Side-chain substitutions in a minibinder against a Planctomycetota acylphosphatase

The site on this Planctomycetota acylphosphatase presents several kinds of chemistry side by side: an exposed tyrosine ring, a glycine-containing loop that offers mainly backbone, and a rim of arginines with a glutamate nearby. A binder that covers it displaces water from both nonpolar and charged groups. All structures and outcomes here come from prediction rather than measurement, and real binding may differ.

Target sequence: MGETSATPIRRRVLFQGRVQGVGFRYTTASIARRHPVVGFVRNLPDGSVELVAEAAPSVLDQFLADIASEFAGNIRQQEVREAVRDEDFANFEIRR

Starting 79-residue binder: MTLEEIEALRDKLRNMSPEERAQYFKENGGEKLPLAVIRAYRKMSDEEKEKNRDMLKELLSYLAPDADVPEDFFGDDAQ

Modelled complex:
């Protein structure tokens, strides 16, 4: 019965600010271990950090809140949108 | 954490095997310990980060043995 659980959605988040070189990817992966979330985090060439995360909507909300709380002084802007499911994730990983 | 405490932790972990380090982390807050180091790192000036680069790189390699962690802390820091 698939309809009794929250259906996972996928969000793509771009973090801008002083977000590279500050342990953002490591910390995000560490926070992800406390949530039932899969996906990846990586640095982009323009200095932003890209997060793609899949989980139930309430899980994603808490996961993103935990990240924002940890990096409140570093994040200047973030952009959140629902992402296309163009690949499957088995875990949460740091990508290059 | 102060810089002195960070340096002392590096020294302590340097003398441990990987198995001893894993046990140490379990006994000393698990993921909270690497996060405390990361928070202290974020508060450092650019000058302090550069001055302590090798020490921090070594410590972070023990806290997260994934090779990607040093790059996350140093930006274009394959140097």
């Amino acid at each position: 019965m698939g309809e009794t659980s929250a259906t996972p959605i996928r969000r793509r988040v771009l973090f801008q600010g002083r977000v590279q070189g500050v342990g953002f990817r490591y910390t995000t992966a560490s926070i992800a271990r406390r949530h039932p979330v899969v996906g990846f985090v990586r640095n982009l060439p323009d200095g932003s950090v890209e997060l793609v995360a899949e989980a139930a909507p309430s899980v994603l909300d808490q996961f993103l809140a935990d990240i924002a709380s940890e990096f409140a002084g570093n994040i200047r802007q973030q952009e959140v949108r629902e992402a296309v499911r163009d690949e499957d994730f088995a875990n949460f990983e740091i990508r290059r | 954490m102060t810089l002195e405490e960070i340096e002392a932790l590096r020294d302590k972990l340097r003398n441990m095997s990987p198995e001893e380090r894993a046990q140490y982390f379990k006994e000393n807050g698990g993921e909270k310990l690497p996060l405390a180091v990361i928070r202290a790192y974020r508060k450092m000036s650019d000058e302090e980060k550069e001055k302590n680069r090798d020490m921090l790189k070594e410590l972070l390699s023990y806290l997260a043995p994934d090779a990607d962690v040093p790059e996350d802390f140093f930006g274009d820091d394959a140097q």

At the start, binder helix 3 lays P34 and I38 against target Y26, and L35 against target T27. On the same helix, E31 pairs with target R33, R39 and R42 pair with target E70, and Y41 hydrogen-bonds to the backbone of target G21. The binder's C-terminal loop reaches target G23, R25, Y26 and R96. Each design is built on the running best and compared with it.

F73I is predicted to boost binding and is carried forward. In the binder's loop, phenylalanine touches target G23 and Y26, whereas isoleucine touches only G23, and binder L35 now reaches Y26. The smaller side chain may let helix 3 settle around the tyrosine.

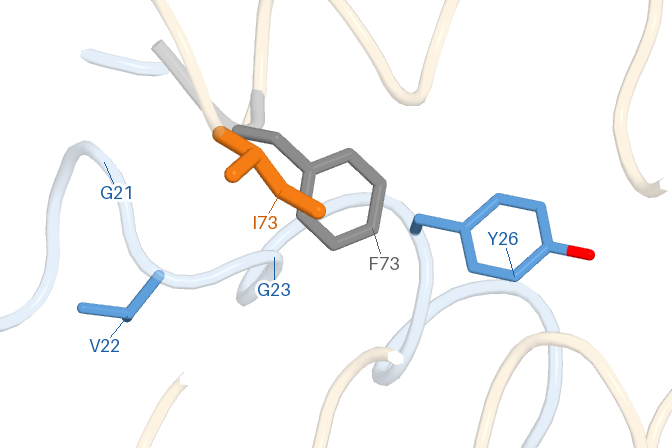
F73I near target G21, V22, G23 and Y26, with the old side chain gray, the new one orange and target residues blue. Only one of the repeated predictions is pictured each time, with dashes for its possible hydrogen bonds; the text follows the consensus of the predictions, so the two can differ.

F74Y ranks lower and is set aside. Neither ring at this loop position makes a lasting target contact. Binder Y41 gains a bond to target G21, but binder D72 loses its backbone bonds to target V22 and G23, and binder D68 leaves target I94. The added hydroxyl may disturb the loop indirectly.

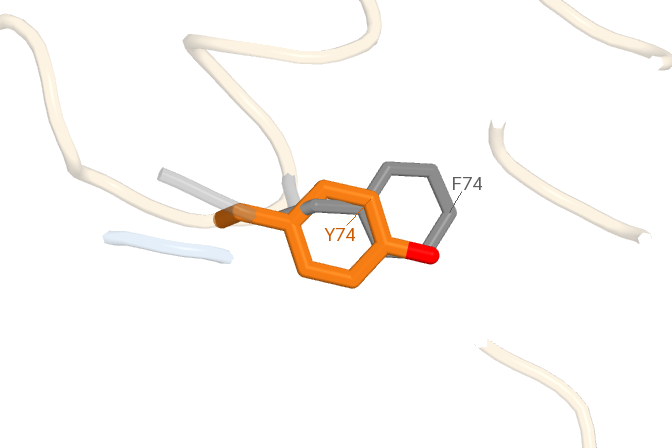
F74Y, with no target residue close enough to draw.

With E31K, the design is expected to be a far weaker binder. The helix 3 glutamate hydrogen-bonds to target S30 and forms a salt bridge with target R33; with lysine, the binder cannot be placed reliably. Repulsion between lysine and that arginine is a likely cause, and E31 stays.

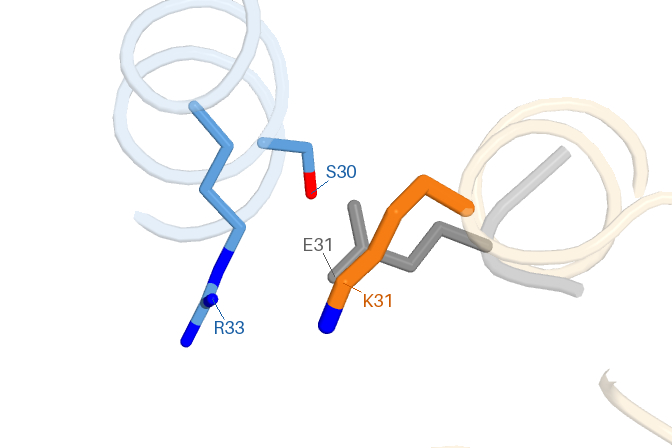
E31K beside target S30 and R33.

K26L/E71D underperforms in silico and is dropped. Binder position 26, in helix 2, has no consistent target contact either way. In the loop, aspartate keeps the salt bridge to target R96 and adds a bond from its backbone to target R25, while binder D72 loses its backbone bonds to target V22 and G23. Either substitution could be responsible.

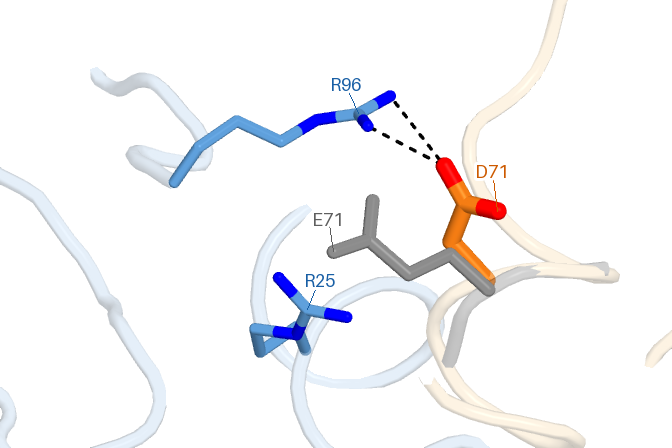
E71D beside target R25 and R96.

E71D/I73T outperforms the running best in silico and replaces it. Binder position 71 gives up its salt bridge to target R96. Where isoleucine rested against target G23, threonine makes backbone-to-backbone hydrogen bonds with target V22 and G23, taking over from binder D72. Binder P70 now meets target R25 and I94, binder D68 leaves I94, and binder L60 reaches target Y26. The loop appears to shift into a closer fit, though neither substitution is tested alone.

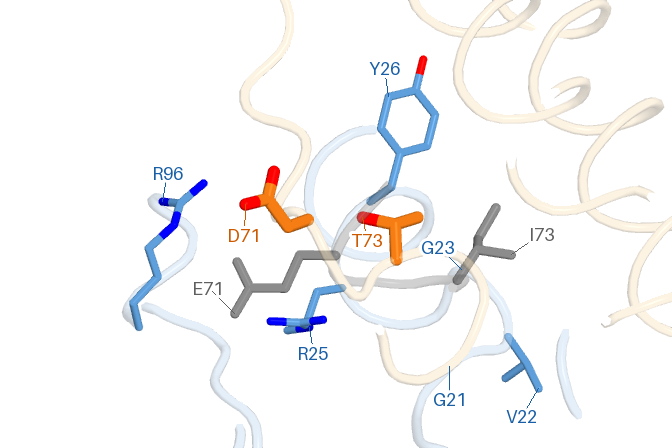
E71D/I73T with target G21, V22, G23, R25, Y26 and R96.

D46S is expected to hurt binding and is not kept. The aspartate in binder helix 4 forms a salt bridge with target R18, while the neutral serine finds no regular partner. Losing that charge pair probably explains the decline.

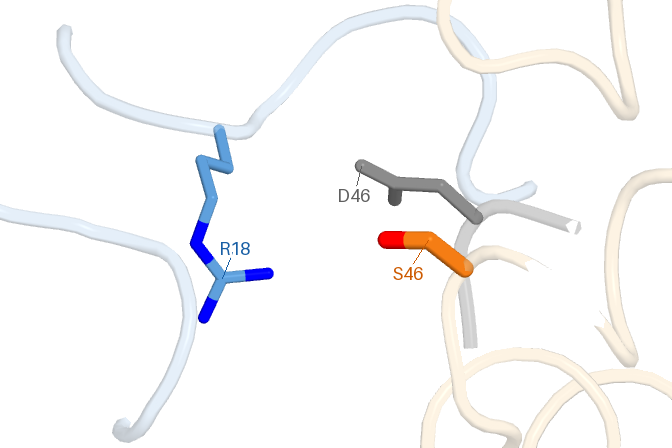
D46S beside target R18.

I6V/K32E ranks higher and becomes the running best. Binder position 6, in helix 1, does not engage the target with either residue. In helix 3, a lysine with no stable target partner becomes a glutamate that pairs with target R34. An acid plausibly suits this basic rim, but a contribution from I6V cannot be excluded.

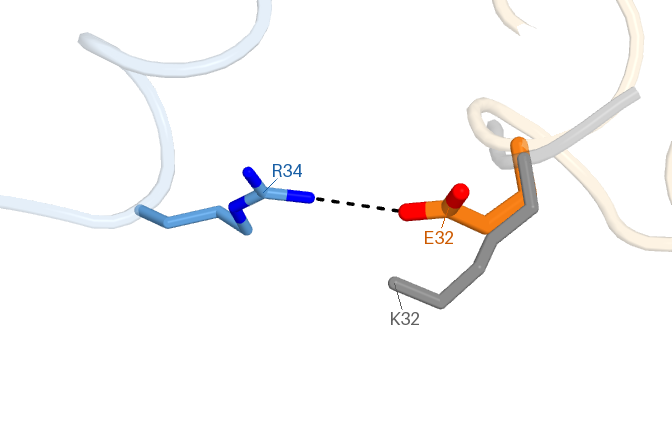
K32E beside target R34.

L60F/P70L is predicted to diminish binding sharply and is discarded. Binder L60, in helix 4, lies against target Y26, and the loop proline against target R25, I94 and R96; neither replacement keeps these contacts. Binder T73 and G75 also lose their backbone bonds to the target's G21 to G23 loop. New contacts elsewhere, including binder L35 with target S30, evidently do not compensate, and the two substitutions' effects cannot be separated.

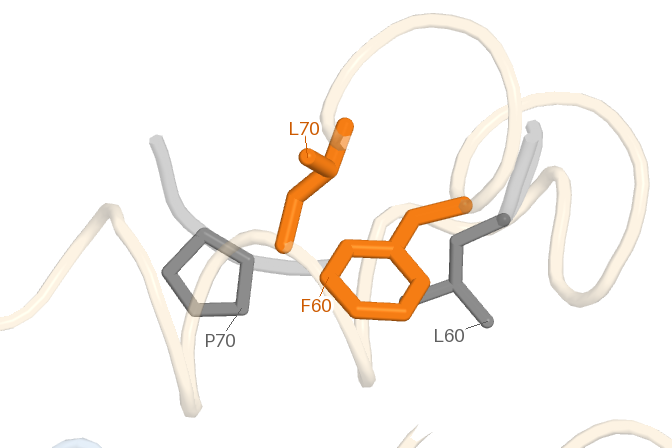
L60F/P70L, with the old binder laid onto the new pose and no target residue close enough to draw.

P34R ranks far lower, so proline stays. This helix 3 residue sits against target Y26, and the arginine design yields no dependable model of the complex. A long cation is probably a poor replacement for a compact nonpolar ring, especially near target R33.

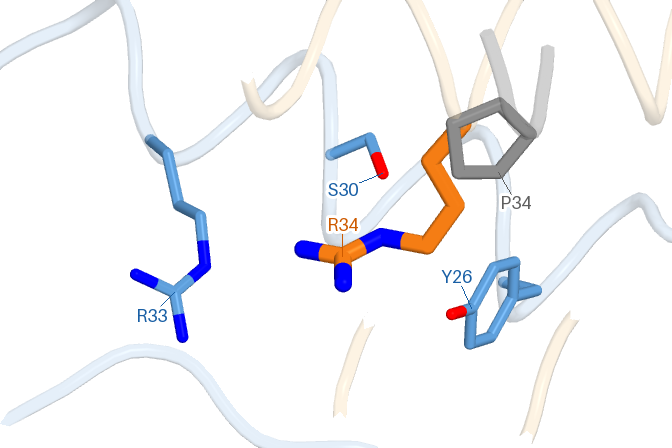
P34R with target Y26, S30 and R33.

D77E is expected to help binding and is carried forward. Neither acid, near the end of the binder's loop, holds a target contact. Elsewhere, binder Y41 gains a hydrogen bond to target G21 and binder D72 one to target N43, while binder A64, P70 and T73 lose contacts with target Y26, R96 and V22, respectively. The benefit seems indirect, and this exchange does not clearly explain it.

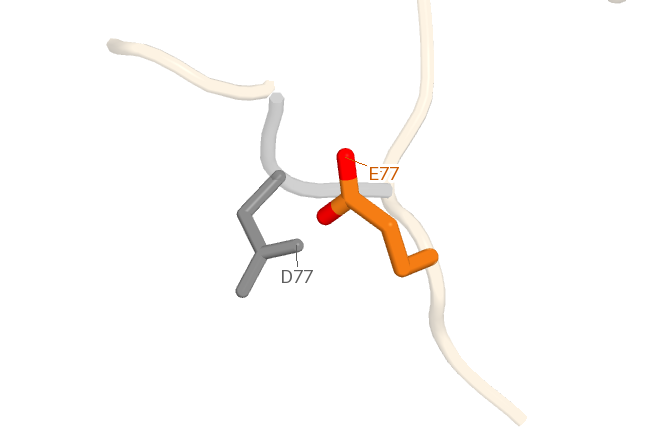
D77E, with the old binder laid onto the new pose and no target residue close enough to draw.

R39P underperforms by a wide margin in silico and is rejected. The arginine's salt bridge to target E70 gives way to a glancing contact, although binder I38 gains a contact with target G23. Proline has no charge and no backbone amide hydrogen, so it may also distort helix 3.

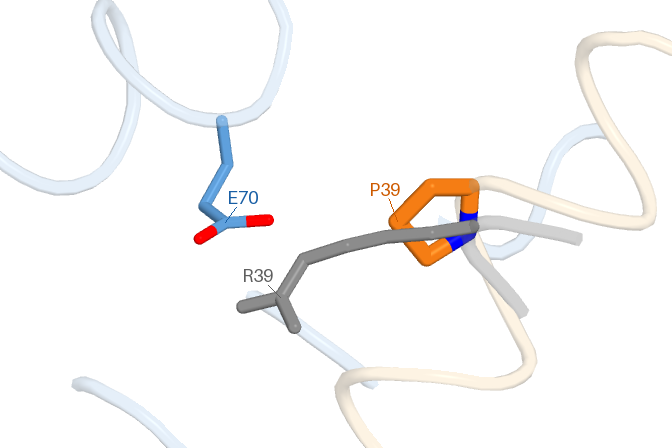
R39P beside target E70.

A64I is expected to give a much weaker binder and is not adopted. The loop alanine only grazes target Y26, and isoleucine makes fuller contact. However, binder L60 and V69 both lose that ring, and binder Y41 loses its bond to target G21. The added bulk appears to crowd out neighbors that already fit.

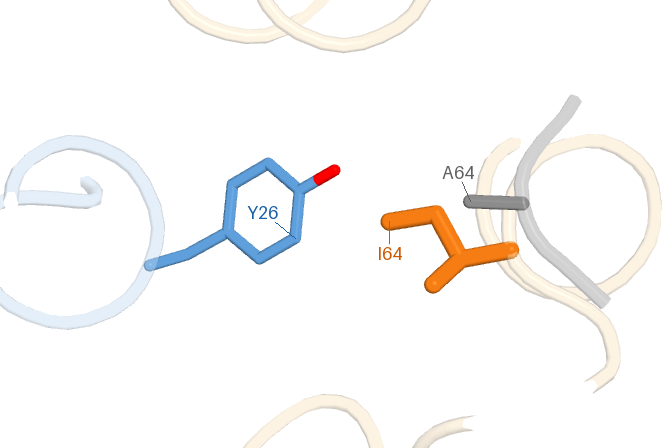
A64I beside target Y26.

For K49F, the ranking is much lower, and lysine is retained. Neither residue at this helix 4 position contacts the target consistently. Binder L60 loses target Y26, but the contacts otherwise leave so large a drop unexplained.

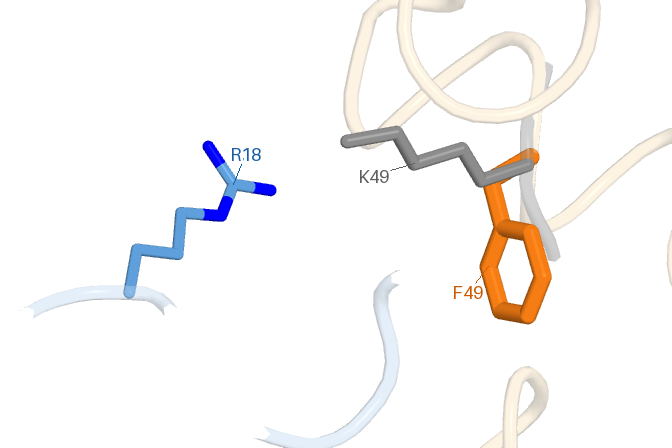
K49F near target R18.

P70V is predicted to diminish binding greatly and is dropped. Valine does not reproduce the binder proline's contacts with target R25 and I94. Binder D72 trades target N43 for G23 and the R25 backbone, while binder T73 loses target G23 and binder L60 loses target Y26. Proline's constrained backbone may be what holds the loop in register.

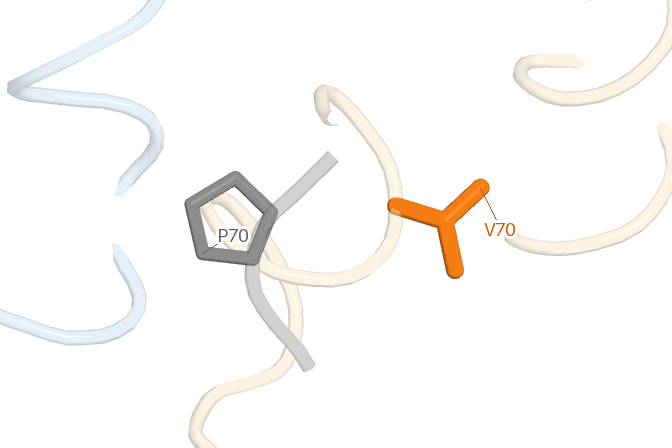
P70V, with the old binder laid onto the new pose and no target residue close enough to draw.

L35Y/P70L ranks far lower and leaves the running best unchanged. Binder L35 normally nestles against target Y26 and T27, and binder P70 against target R25 and I94; with both replaced, no reliable arrangement emerges. Tyrosine may be too large for its place on helix 3, but losing the proline could be enough on its own.

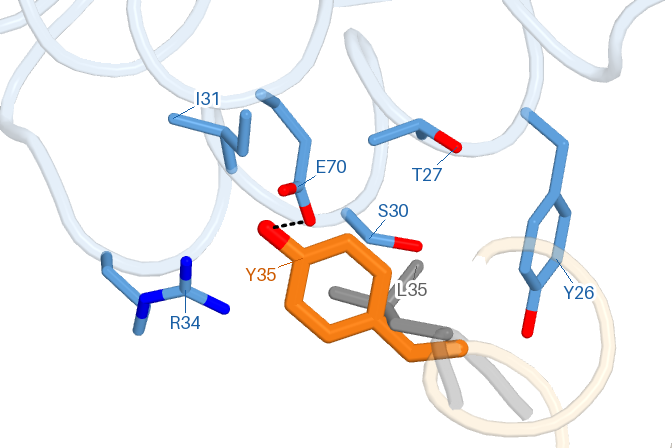
L35Y among target Y26, T27, S30, I31, R34 and E70.

F74L is expected to hurt binding severely and is set aside. Both side chains only brush target G21, yet binder Y41 loses its bond to that glycine and binder L60 leaves target Y26. Together with F74Y, this suggests that phenylalanine supports the binder's own shape in a way that neither leucine nor tyrosine matches.

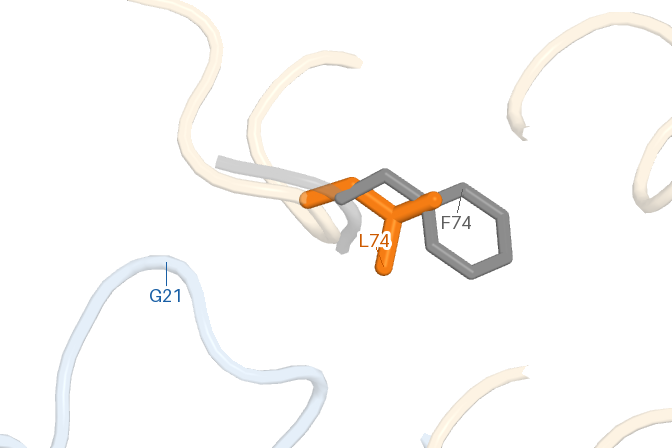
F74L near target G21.

P70Q strongly underperforms in silico and is not kept. Glutamine loses the contacts with target R25 and I94, and, as with valine, binder D72 replaces T73 at target G23 and releases target N43. Binder L60 also leaves target Y26. New contacts from binder A64 to target Y26 and binder D71 to target R96 do not rescue the design, again suggesting a specific need for proline.

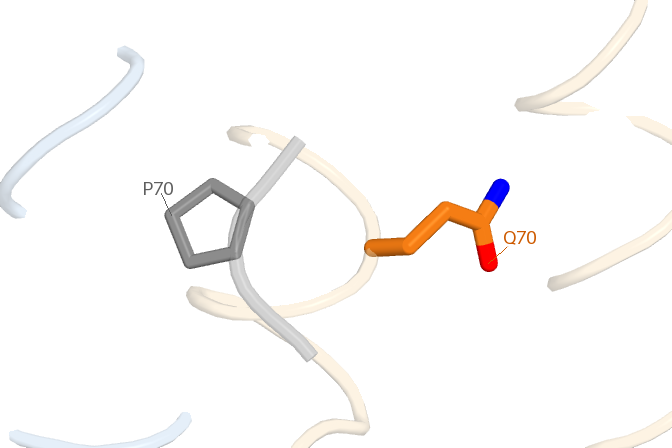
P70Q, with the old binder laid onto the new pose and no target residue close enough to draw.

V69W is expected to make a far weaker binder and is discarded. Both loop residues contact target Y26, and the loop even gains contacts with target V22, R25 and R96. However, binder L60 loses target Y26 and binder Y41 loses target G21. As with A64I, a larger side chain may push the helices out of position.

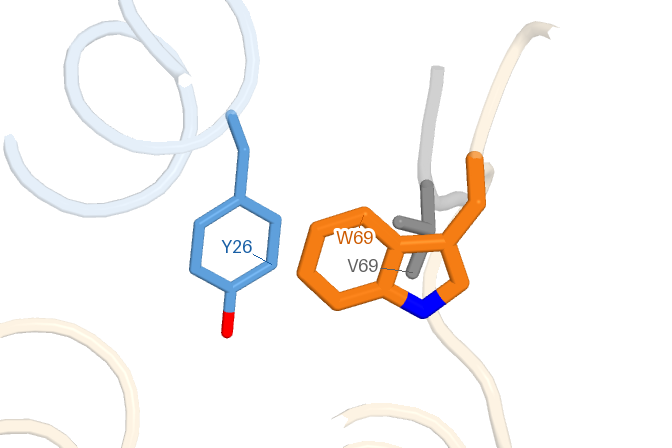
V69W beside target Y26.

The best design overall is the one obtained with D77E. It carries I6V/K32E/E71D/F73T/D77E relative to the start, ranks far higher than the start, and has a confidently predicted interface.

Final sequence: MTLEEVEALRDKLRNMSPEERAQYFKENGGEELPLAVIRAYRKMSDEEKEKNRDMLKELLSYLAPDADVPDDTFGDEAQ

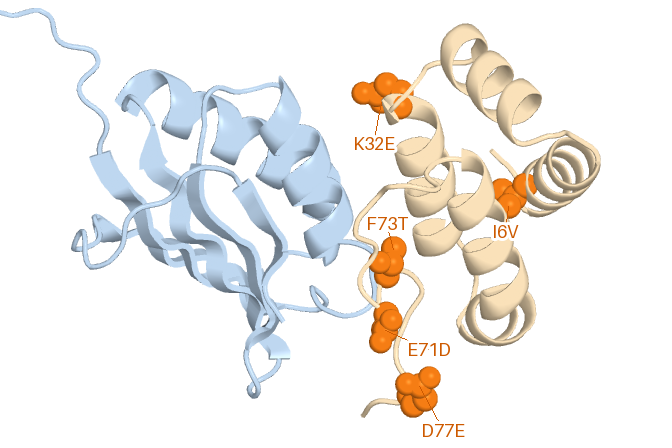
The final complex, with the target pale blue, the binder pale orange and side chains that differ from the start shown as orange spheres.

The predictions favor a binder that surrounds target Y26 with modest nonpolar side chains, here P34, L35, I38, L60 and V69. Around that core they favor complementary charges: acids at binder positions 31, 32, 68 and 72 facing target R33, R34, R96 and R25, respectively, and binder R39 and R42 facing target E70, with R42 also lying against target V22 and F71. Aspartate is preferred to serine at binder position 46, near target R18. Target G21 and G23 are met by hydrogen bonds from binder Y41 and D72 and the backbones of T73 and G75, in an arrangement that appears to depend on binder P70 and F74. The changes to avoid in the binder are positive charge at 31 or 34, proline at 39, phenylalanine at 49, added bulk at 64 or 69, and replacement of P70 or F74.